# Mutations in a nanobody directed at a bacterial DNA-binding protein

The site on this bacterial DNA-binding protein posed a problem of mixed chemistry. Its helices and loops placed charged side chains beside aliphatic and aromatic ones, so a binder had to cover nonpolar surface without stranding polar groups away from water.

Target sequence: MADDHAEIEKTFNEAVNMAPAELEKFLDTDDSKRVGWKGEDGDGKGESVGHASGRRIVEIKRTKKADRSDDDYKHMKKVVSYVHRHLAQGGPAKDVEHSDWRYSLMNWGHDPLK

Starting nanobody: EVQLLESGGGEVQPGGSLRLSCAASGFTSSSSMMSWYRQAPGKQREWVSHIYPLDTTDYAESVKGRFTISRDNAKNTLYLQMSSLRAEDTAVYYCARLDVTLSYTERVWGQGTLVTVKP

Predicted structure:
């Protein structure tokens, strides 16, 4: 079923609970840069998929609705899927605050402790 | 108040089919993640399937290809279409709701509906 832009926007705005400036600040941290998969040939030099997603989310949040591209909506759908899937799997039993699970979600614009 | 009511359970022969329903009230199911879980006698409750906003779905490996999760937003109802049923599918089936705007640890559960696959 094809999703319309309004439904994508609604679900994206619910999933992304970090403001653009808040997400930008997190993306500069060592914890943000450390987590996430960096590719099959990874030697540690590349940007993780999650970190790149976070930068893309900031760009989308700062783009007027009328100016958002088809690729923006594709990414918004990926964000919704990632956030829900990882929340459904749940976090660690202890120290959620300092967990790679939380930091990975934050790269995708969602802080599970908010 | 949020409520979930399962129905559609019963006895079935191996290889048979059933469709479970979960009527939801007190929230709009299309904006929530909804799930099926099951619990066989003497076992822990196990995950069966999720349906997410924008209708993407996930399944436990043991049910892939045999079970289909879906929902009807007009009726605010979640479904589990089960086919090729096996004795090990015998369990009480529960639907559940998780809302991304609330604590990730909170789930609302139904009371369950029993599925028995005769040996």
């Amino acid at each position: 079923m094809a999703d319309d832009h309004a439904e994508i926007e609604k679900t994206f705005n619910e999933a992304v609970n970090m403001a653009p400036a808040e997400l930008e600040k997190f993306l500069d941290t060592d914890d943000s840069k450390r987590v996430g998969w960096k590719g099959e040939d990874g030697d540690g030099k590349g940007e993780s998929v999650g970190h790149a997603s976070g930068r893309r989310i900031v760009e989308i949040k700062r783009t007027k609705k009328a100016d958002r591209s088809d690729d923006d909506y594709k990414h918004m759908k990926k964000v919704v899927s990632y956030v829900h899937r990882h929340l459904a799997q749940g976090g660690p039993a202890k120290d959620v605050e300092h967990s790679d699970w939380r930091y990975s979600l934050m790269n995708w614009g969602h802080d599970p402790l908010k | 108040e949020v409520q979930l009511l399962e129905s559609g359970g019963g006895e079935v022969q191996p290889g048979g089919s059933l469709r479970l329903s979960c009527a939801a009230s007190g929230f709009t199911s299309s904006s929530s993640m909804m799930s099926w879980y099951r619990q066989a006698p003497g076992k822990q409750r196990e995950w069966v399937s999720h349906i997410y906003p924008l209708d993407t779905t996930d399944y436990a490996e043991s049910v892939k290809g045999r079970f289909t999760i879906s929902r009807d937003n007009a009726k605010n109802t979640l479904y589990l279409q089960m086919s090729s049923l096996r004795a090990e599918d015998t369990a009480v089936y529960y639907c559940a709701r998780l809302d991304v705007t609330l604590s990730y640890t909170e789930r609302v559960w139904g009371q369950g509906t029993l599925v028995t696959v005769k040996p």

Nothing was measured in the laboratory: all structures and outcomes were computed predictions. Residues are numbered sequentially along each chain, without an antibody numbering scheme.

In the starting model, the binder's CDR2 lay against the target helices, with Y52 on target H84 and R85 and with D58 forming a salt bridge to R85. In CDR3, Y104 met target L87, W101 and P112, while R107 hydrogen-bonded to the backbone of target A88. Each variant was made from the best design so far and compared with it.

## S103Y

The predicted effect of S103Y was to lower affinity sharply. Binder S103 had made no stable contact, and the variant could not be placed reliably on the target. A second ring beside Y104 may have been hard to accommodate. The starting design was retained.

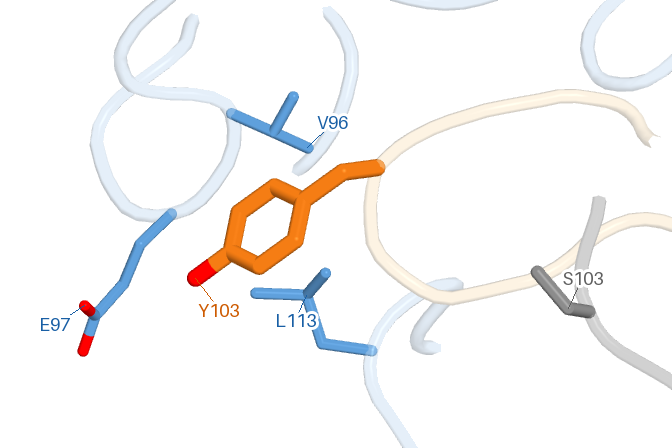
S103Y overlaid on the earlier pose near target V96, E97 and L113, with the old side chain gray, the new one orange and target residues blue. These views use one predicted model apiece and draw its polar contacts as dashes; the description keeps to bonds found in a majority of the models.

## M33V

M33V counted as a predicted gain for binding the target. This CDR1 methionine had rested against target A88, whereas valine met target H84. The shorter, branched side chain may have fitted more easily beside the helix. The mutation was carried forward.

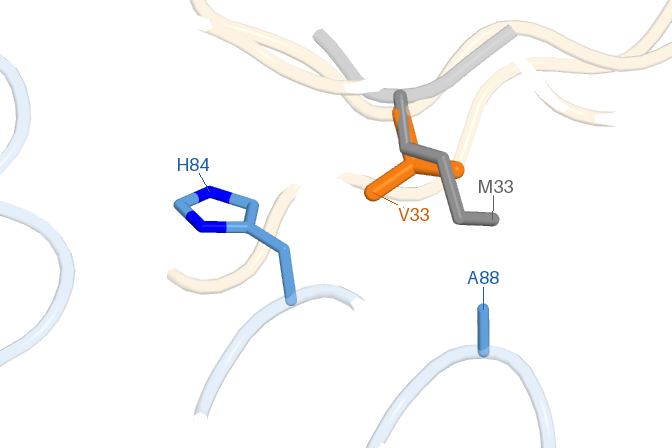
M33V with target H84 and A88.

## L98Q/V100L

With L98Q/V100L, computed affinity worsened. Binder L98 had covered target L87 and A88, but glutamine only grazed A88. L100 kept valine's partners, target H84 and L87, while several contacts outside CDR3 disappeared. Lost nonpolar packing at position 98 was a plausible cause, although neither mutation was isolated. Both were discarded.

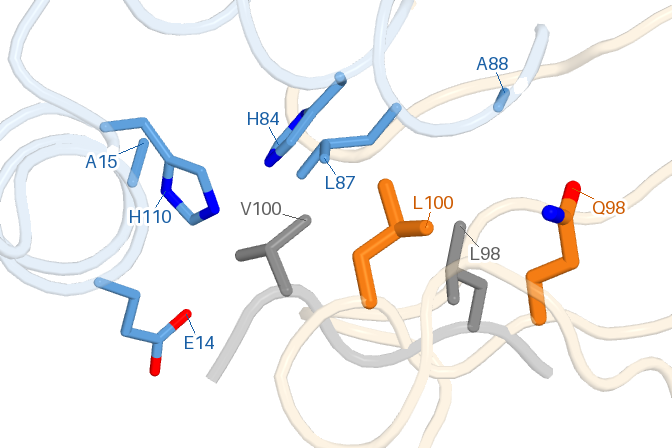
L98Q/V100L with target H84, L87, A88 and nearby residues.

## S103Y/Y104V/E106G

Together, S103Y/Y104V/E106G raised the binder's predicted affinity. Y103 took over target L87, W101 and P112 from Y104, reached target G90 and hydrogen-bonded to the backbone of target G91. V104 settled against target L113, and position 106 made no lasting contact before or after. Some contacts were lost, including that of V33 with target H84.

Since S103Y alone had fared badly, the ring apparently depended on its accompanying mutations, perhaps because valine made room for it. This variant became the best design so far.

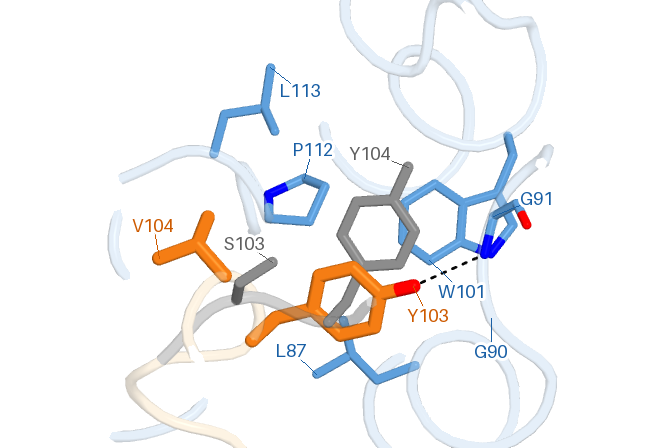
S103Y and Y104V with target L87, G90, G91, W101, P112 and L113, the old binder overlaid on the new pose.

## D58L/V100I/R107T

D58L/V100I/R107T amounted to a large loss in modelled binding and was rejected. No dependable complex emerged. Leucine could not reproduce the salt bridge from D58 to target R85, and threonine was probably too short to reach target A88 as R107 had. The effect of enlarging V100, beside target H84 and L87, could not be separated from these changes.

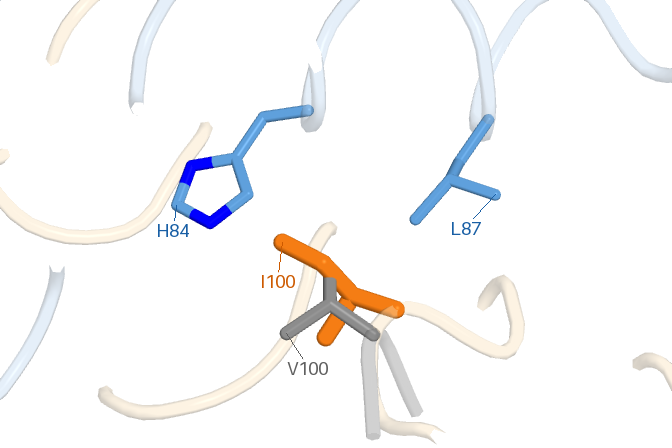
V100I overlaid on the earlier pose with target H84 and L87.

## D58Q/R107K

After D58Q/R107K, expected affinity fell steeply, and the pair was dropped. Although chemically milder, these mutations also left the binder's placement uncertain. Glutamine lacked the charge that had paired with target R85, and lysine lacked arginine's guanidinium group for bonding to the backbone of target A88. Either difference could have been responsible.

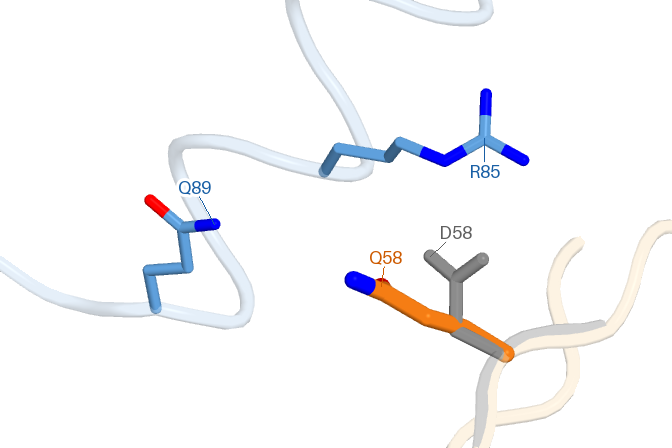
D58Q overlaid on the earlier pose with target R85 and Q89.

## Y103S/V104Y/R107Q

The computed effect of Y103S/V104Y/R107Q was much lower affinity. Returning the tyrosine to position 104 removed Y103 from its site around target W101, and the arginine that bonded to target A88 was replaced as well. No reliable complex was obtained. Because S103 and Y104 had been tolerated earlier, R107Q plausibly contributed. None was kept.

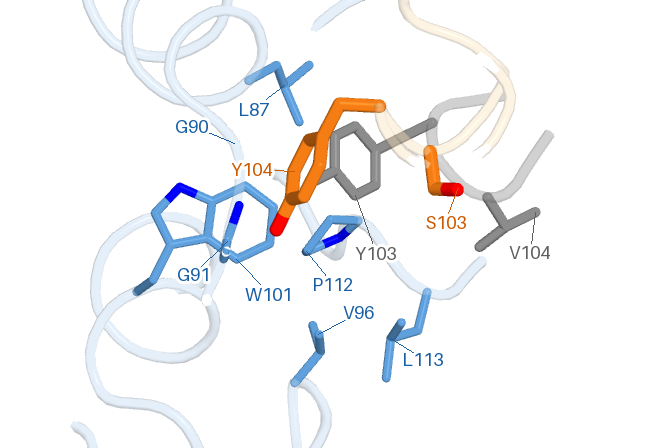
Y103S and V104Y overlaid on the earlier pose, with target residues including L87, W101, P112 and L113.

## L98Y

L98Y was a severe setback for predicted binding and was not retained. Leucine had lain against target L87, whereas the tyrosine variant had no well-defined placement. The space beside this helix may have been too tight for a hydroxyl-bearing ring.

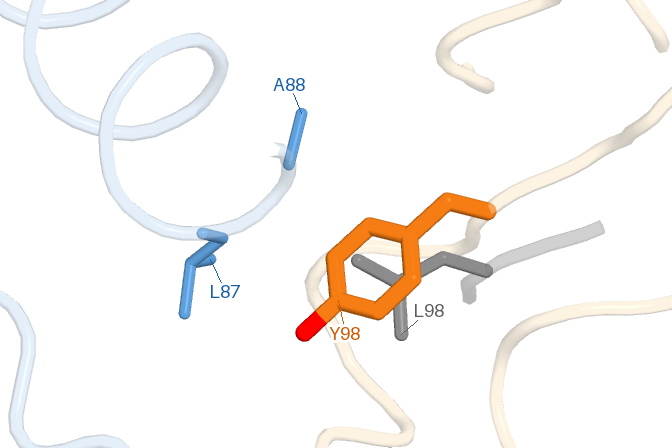
L98Y with target L87 and A88.

## Y103R

With Y103R, modelled affinity worsened greatly. Arginine merely brushed target L113, giving up the tyrosine's packing and its hydrogen bond to target G91. The binder shifted, and V104 lost its hold on target L113. This single mutation suggested that the largely nonpolar patch suited an aromatic ring better than a flexible cation. Y103 stayed.

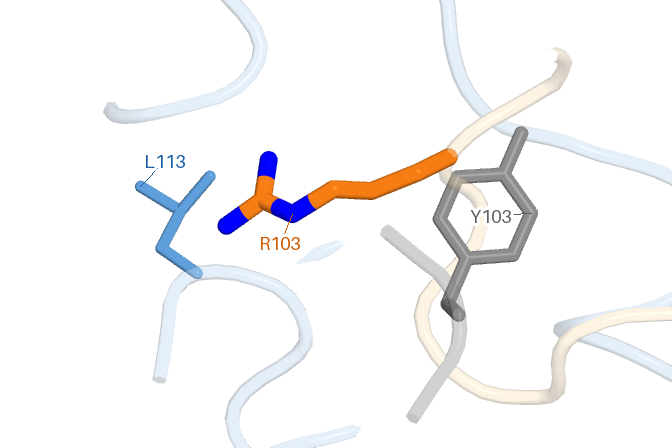
Y103R with target L113, the old binder overlaid on the new pose.

## T101N/L102R

T101N/L102R raised the affinity predicted for this binder. Where T101 had simply touched target E14, N101 hydrogen-bonded to the E14 backbone and to target N17. Binder S30 also reached target K10, and the V100 backbone bonded to target H110. Position 102 had no persistent partner as either residue, so the new amide seemed the likelier contributor, though it was not tested alone. Both mutations entered the best design so far.

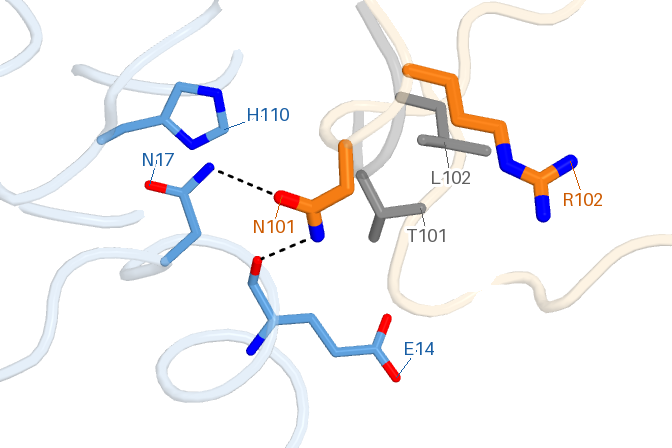
T101N/L102R with target E14, N17 and H110.

## T57F/L98H/Y103R

T57F/L98H/Y103R counted as a heavy loss for predicted binding and was set aside. Its geometry on the target was unresolved. Binder T57 had only skimmed target R85, but L98 and Y103 had both covered target L87. Y103R, already damaging alone, may have been enough to explain the result.

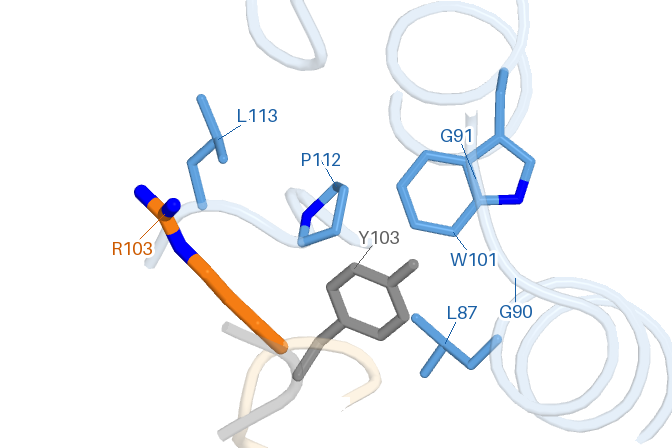
Y103R with target L87, G90, G91, W101, P112 and L113.

## N101T/R107Q

Following N101T/R107Q, computed affinity dropped sharply. Neither new residue held a stable contact, so their predecessors' hydrogen bonds to target E14, N17 and A88 were gone. The binder also shifted, losing its bond to target H110. These polar links may have held CDR3 in register. Neither mutation was adopted.

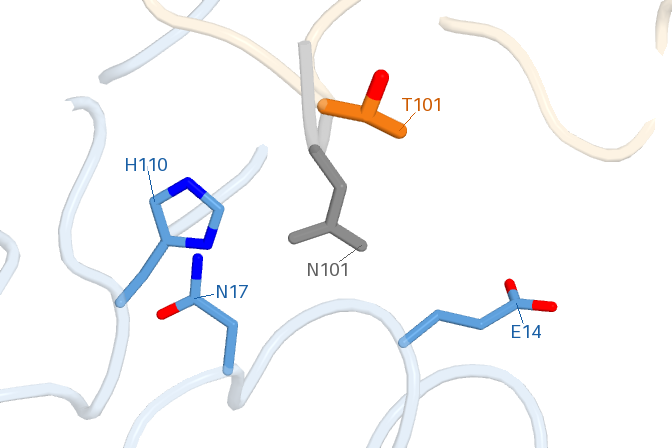
N101T with target E14, N17 and H110.

## L98F/V100I/Y103S

The modelled effect of L98F/V100I/Y103S was a large reduction in affinity. F98 touched target L87 and A88, and I100 touched target A15, H84 and L87, but S103 replaced none of the tyrosine's contacts. Hydrogen bonds to target N17 and H110 also disappeared. Extra packing on the helices apparently could not offset losses along the loops, and the variant was rejected.

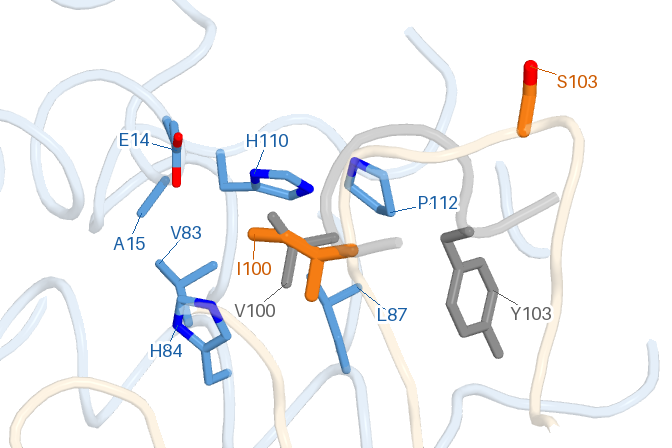
V100I and Y103S with target residues including A15, H84, L87, H110 and P112.

## S31N/R107L

S31N/R107L was a major setback for expected binding and was discarded. Binder S31 had rested on target E14, whereas N31 only grazed target K10 and E14. L107, whose side chain cannot donate a hydrogen bond, lost the link to target A88. Either change could have weakened the interface.

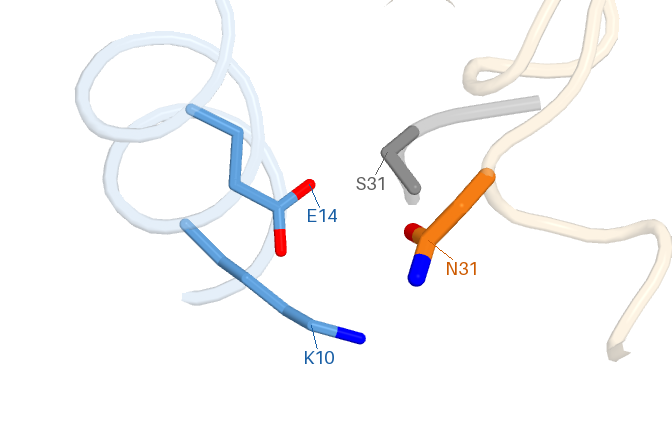
S31N with target K10 and E14.

## S31N

With S31N alone, predicted affinity was roughly maintained. Asparagine lay against target E14 much as serine had, and S31 was retained. This tolerance implicated R107L as the main cause of the preceding loss.

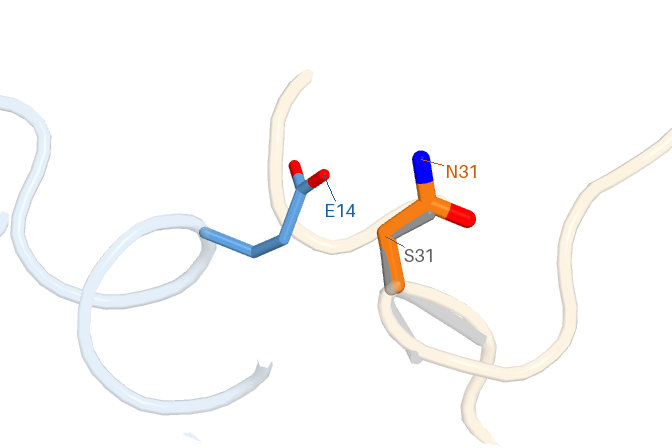
S31N with target E14.

## T28N/N101S/Y103D

T28N/N101S/Y103D greatly lowered the binder's computed affinity and was not kept. No trustworthy arrangement was found. Binder T28 had been marginal, at the edge of target K10. More plausibly, serine could not reproduce the bonds from N101 to target E14 and N17, or aspartate was ill suited to the nonpolar surface that Y103 had covered.

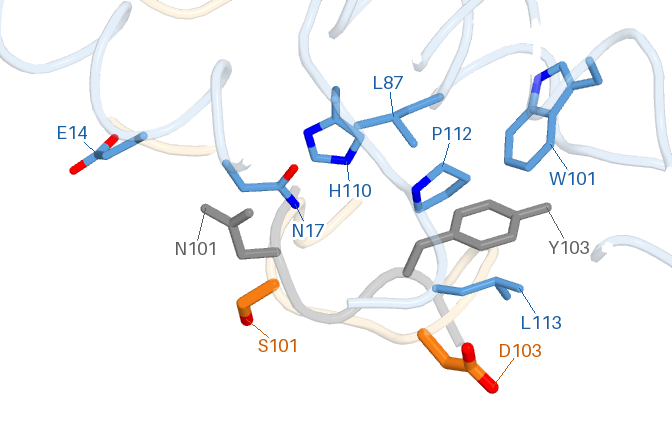
N101S and Y103D with target residues including E14, N17, L87, W101 and P112.

## M33V/T101N/L102R/S103Y/Y104V/E106G in combination

The best design overall was the one reached with T101N/L102R. It carried these six mutations, had a confidently modelled interface and was predicted to bind far better than the starting nanobody.

Final sequence: EVQLLESGGGEVQPGGSLRLSCAASGFTSSSSVMSWYRQAPGKQREWVSHIYPLDTTDYAESVKGRFTISRDNAKNTLYLQMSSLRAEDTAVYYCARLDVNRYVTGRVWGQGTLVTVKP

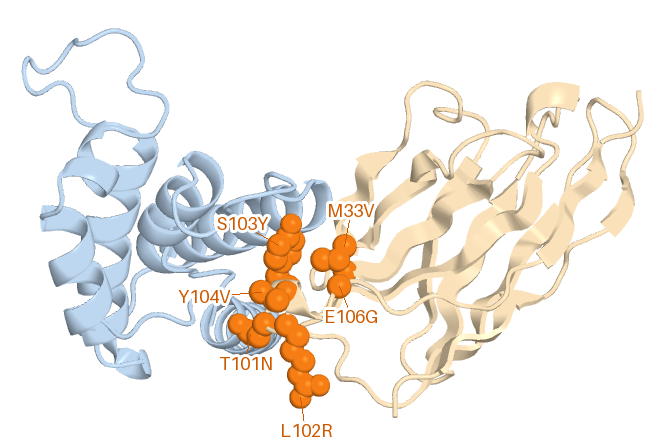
The final complex, with the target pale blue, the binder pale orange and side chains that differ from the start as orange spheres.

The predictions favored a CDR3 that combined nonpolar packing with hydrogen bonds to the target backbone. Tyrosine at binder position 103 covered target L87, W101 and P112 and bonded to G91, but helped only when introduced with V104 and G106. Aliphatic L98 and V100 flanked target L87, the amide of N101 reached target E14 and N17, and R107 bonded to target A88. In CDR2, H50, Y52, P53 and L54 covered the helices but were never varied, while acidic D58 paired with target R85. Valine was preferred to methionine at position 33, although the final contacts did not explain why.

The predictions disfavored adjacent tyrosines at 103 and 104, charged or small replacements for Y103, and polar or aromatic replacements for L98. Every variant lacking D58 or R107 also fared far worse. Much of this evidence came from combined mutations, so the firmest preferences were for keeping L98, Y103 and, by inference, R107.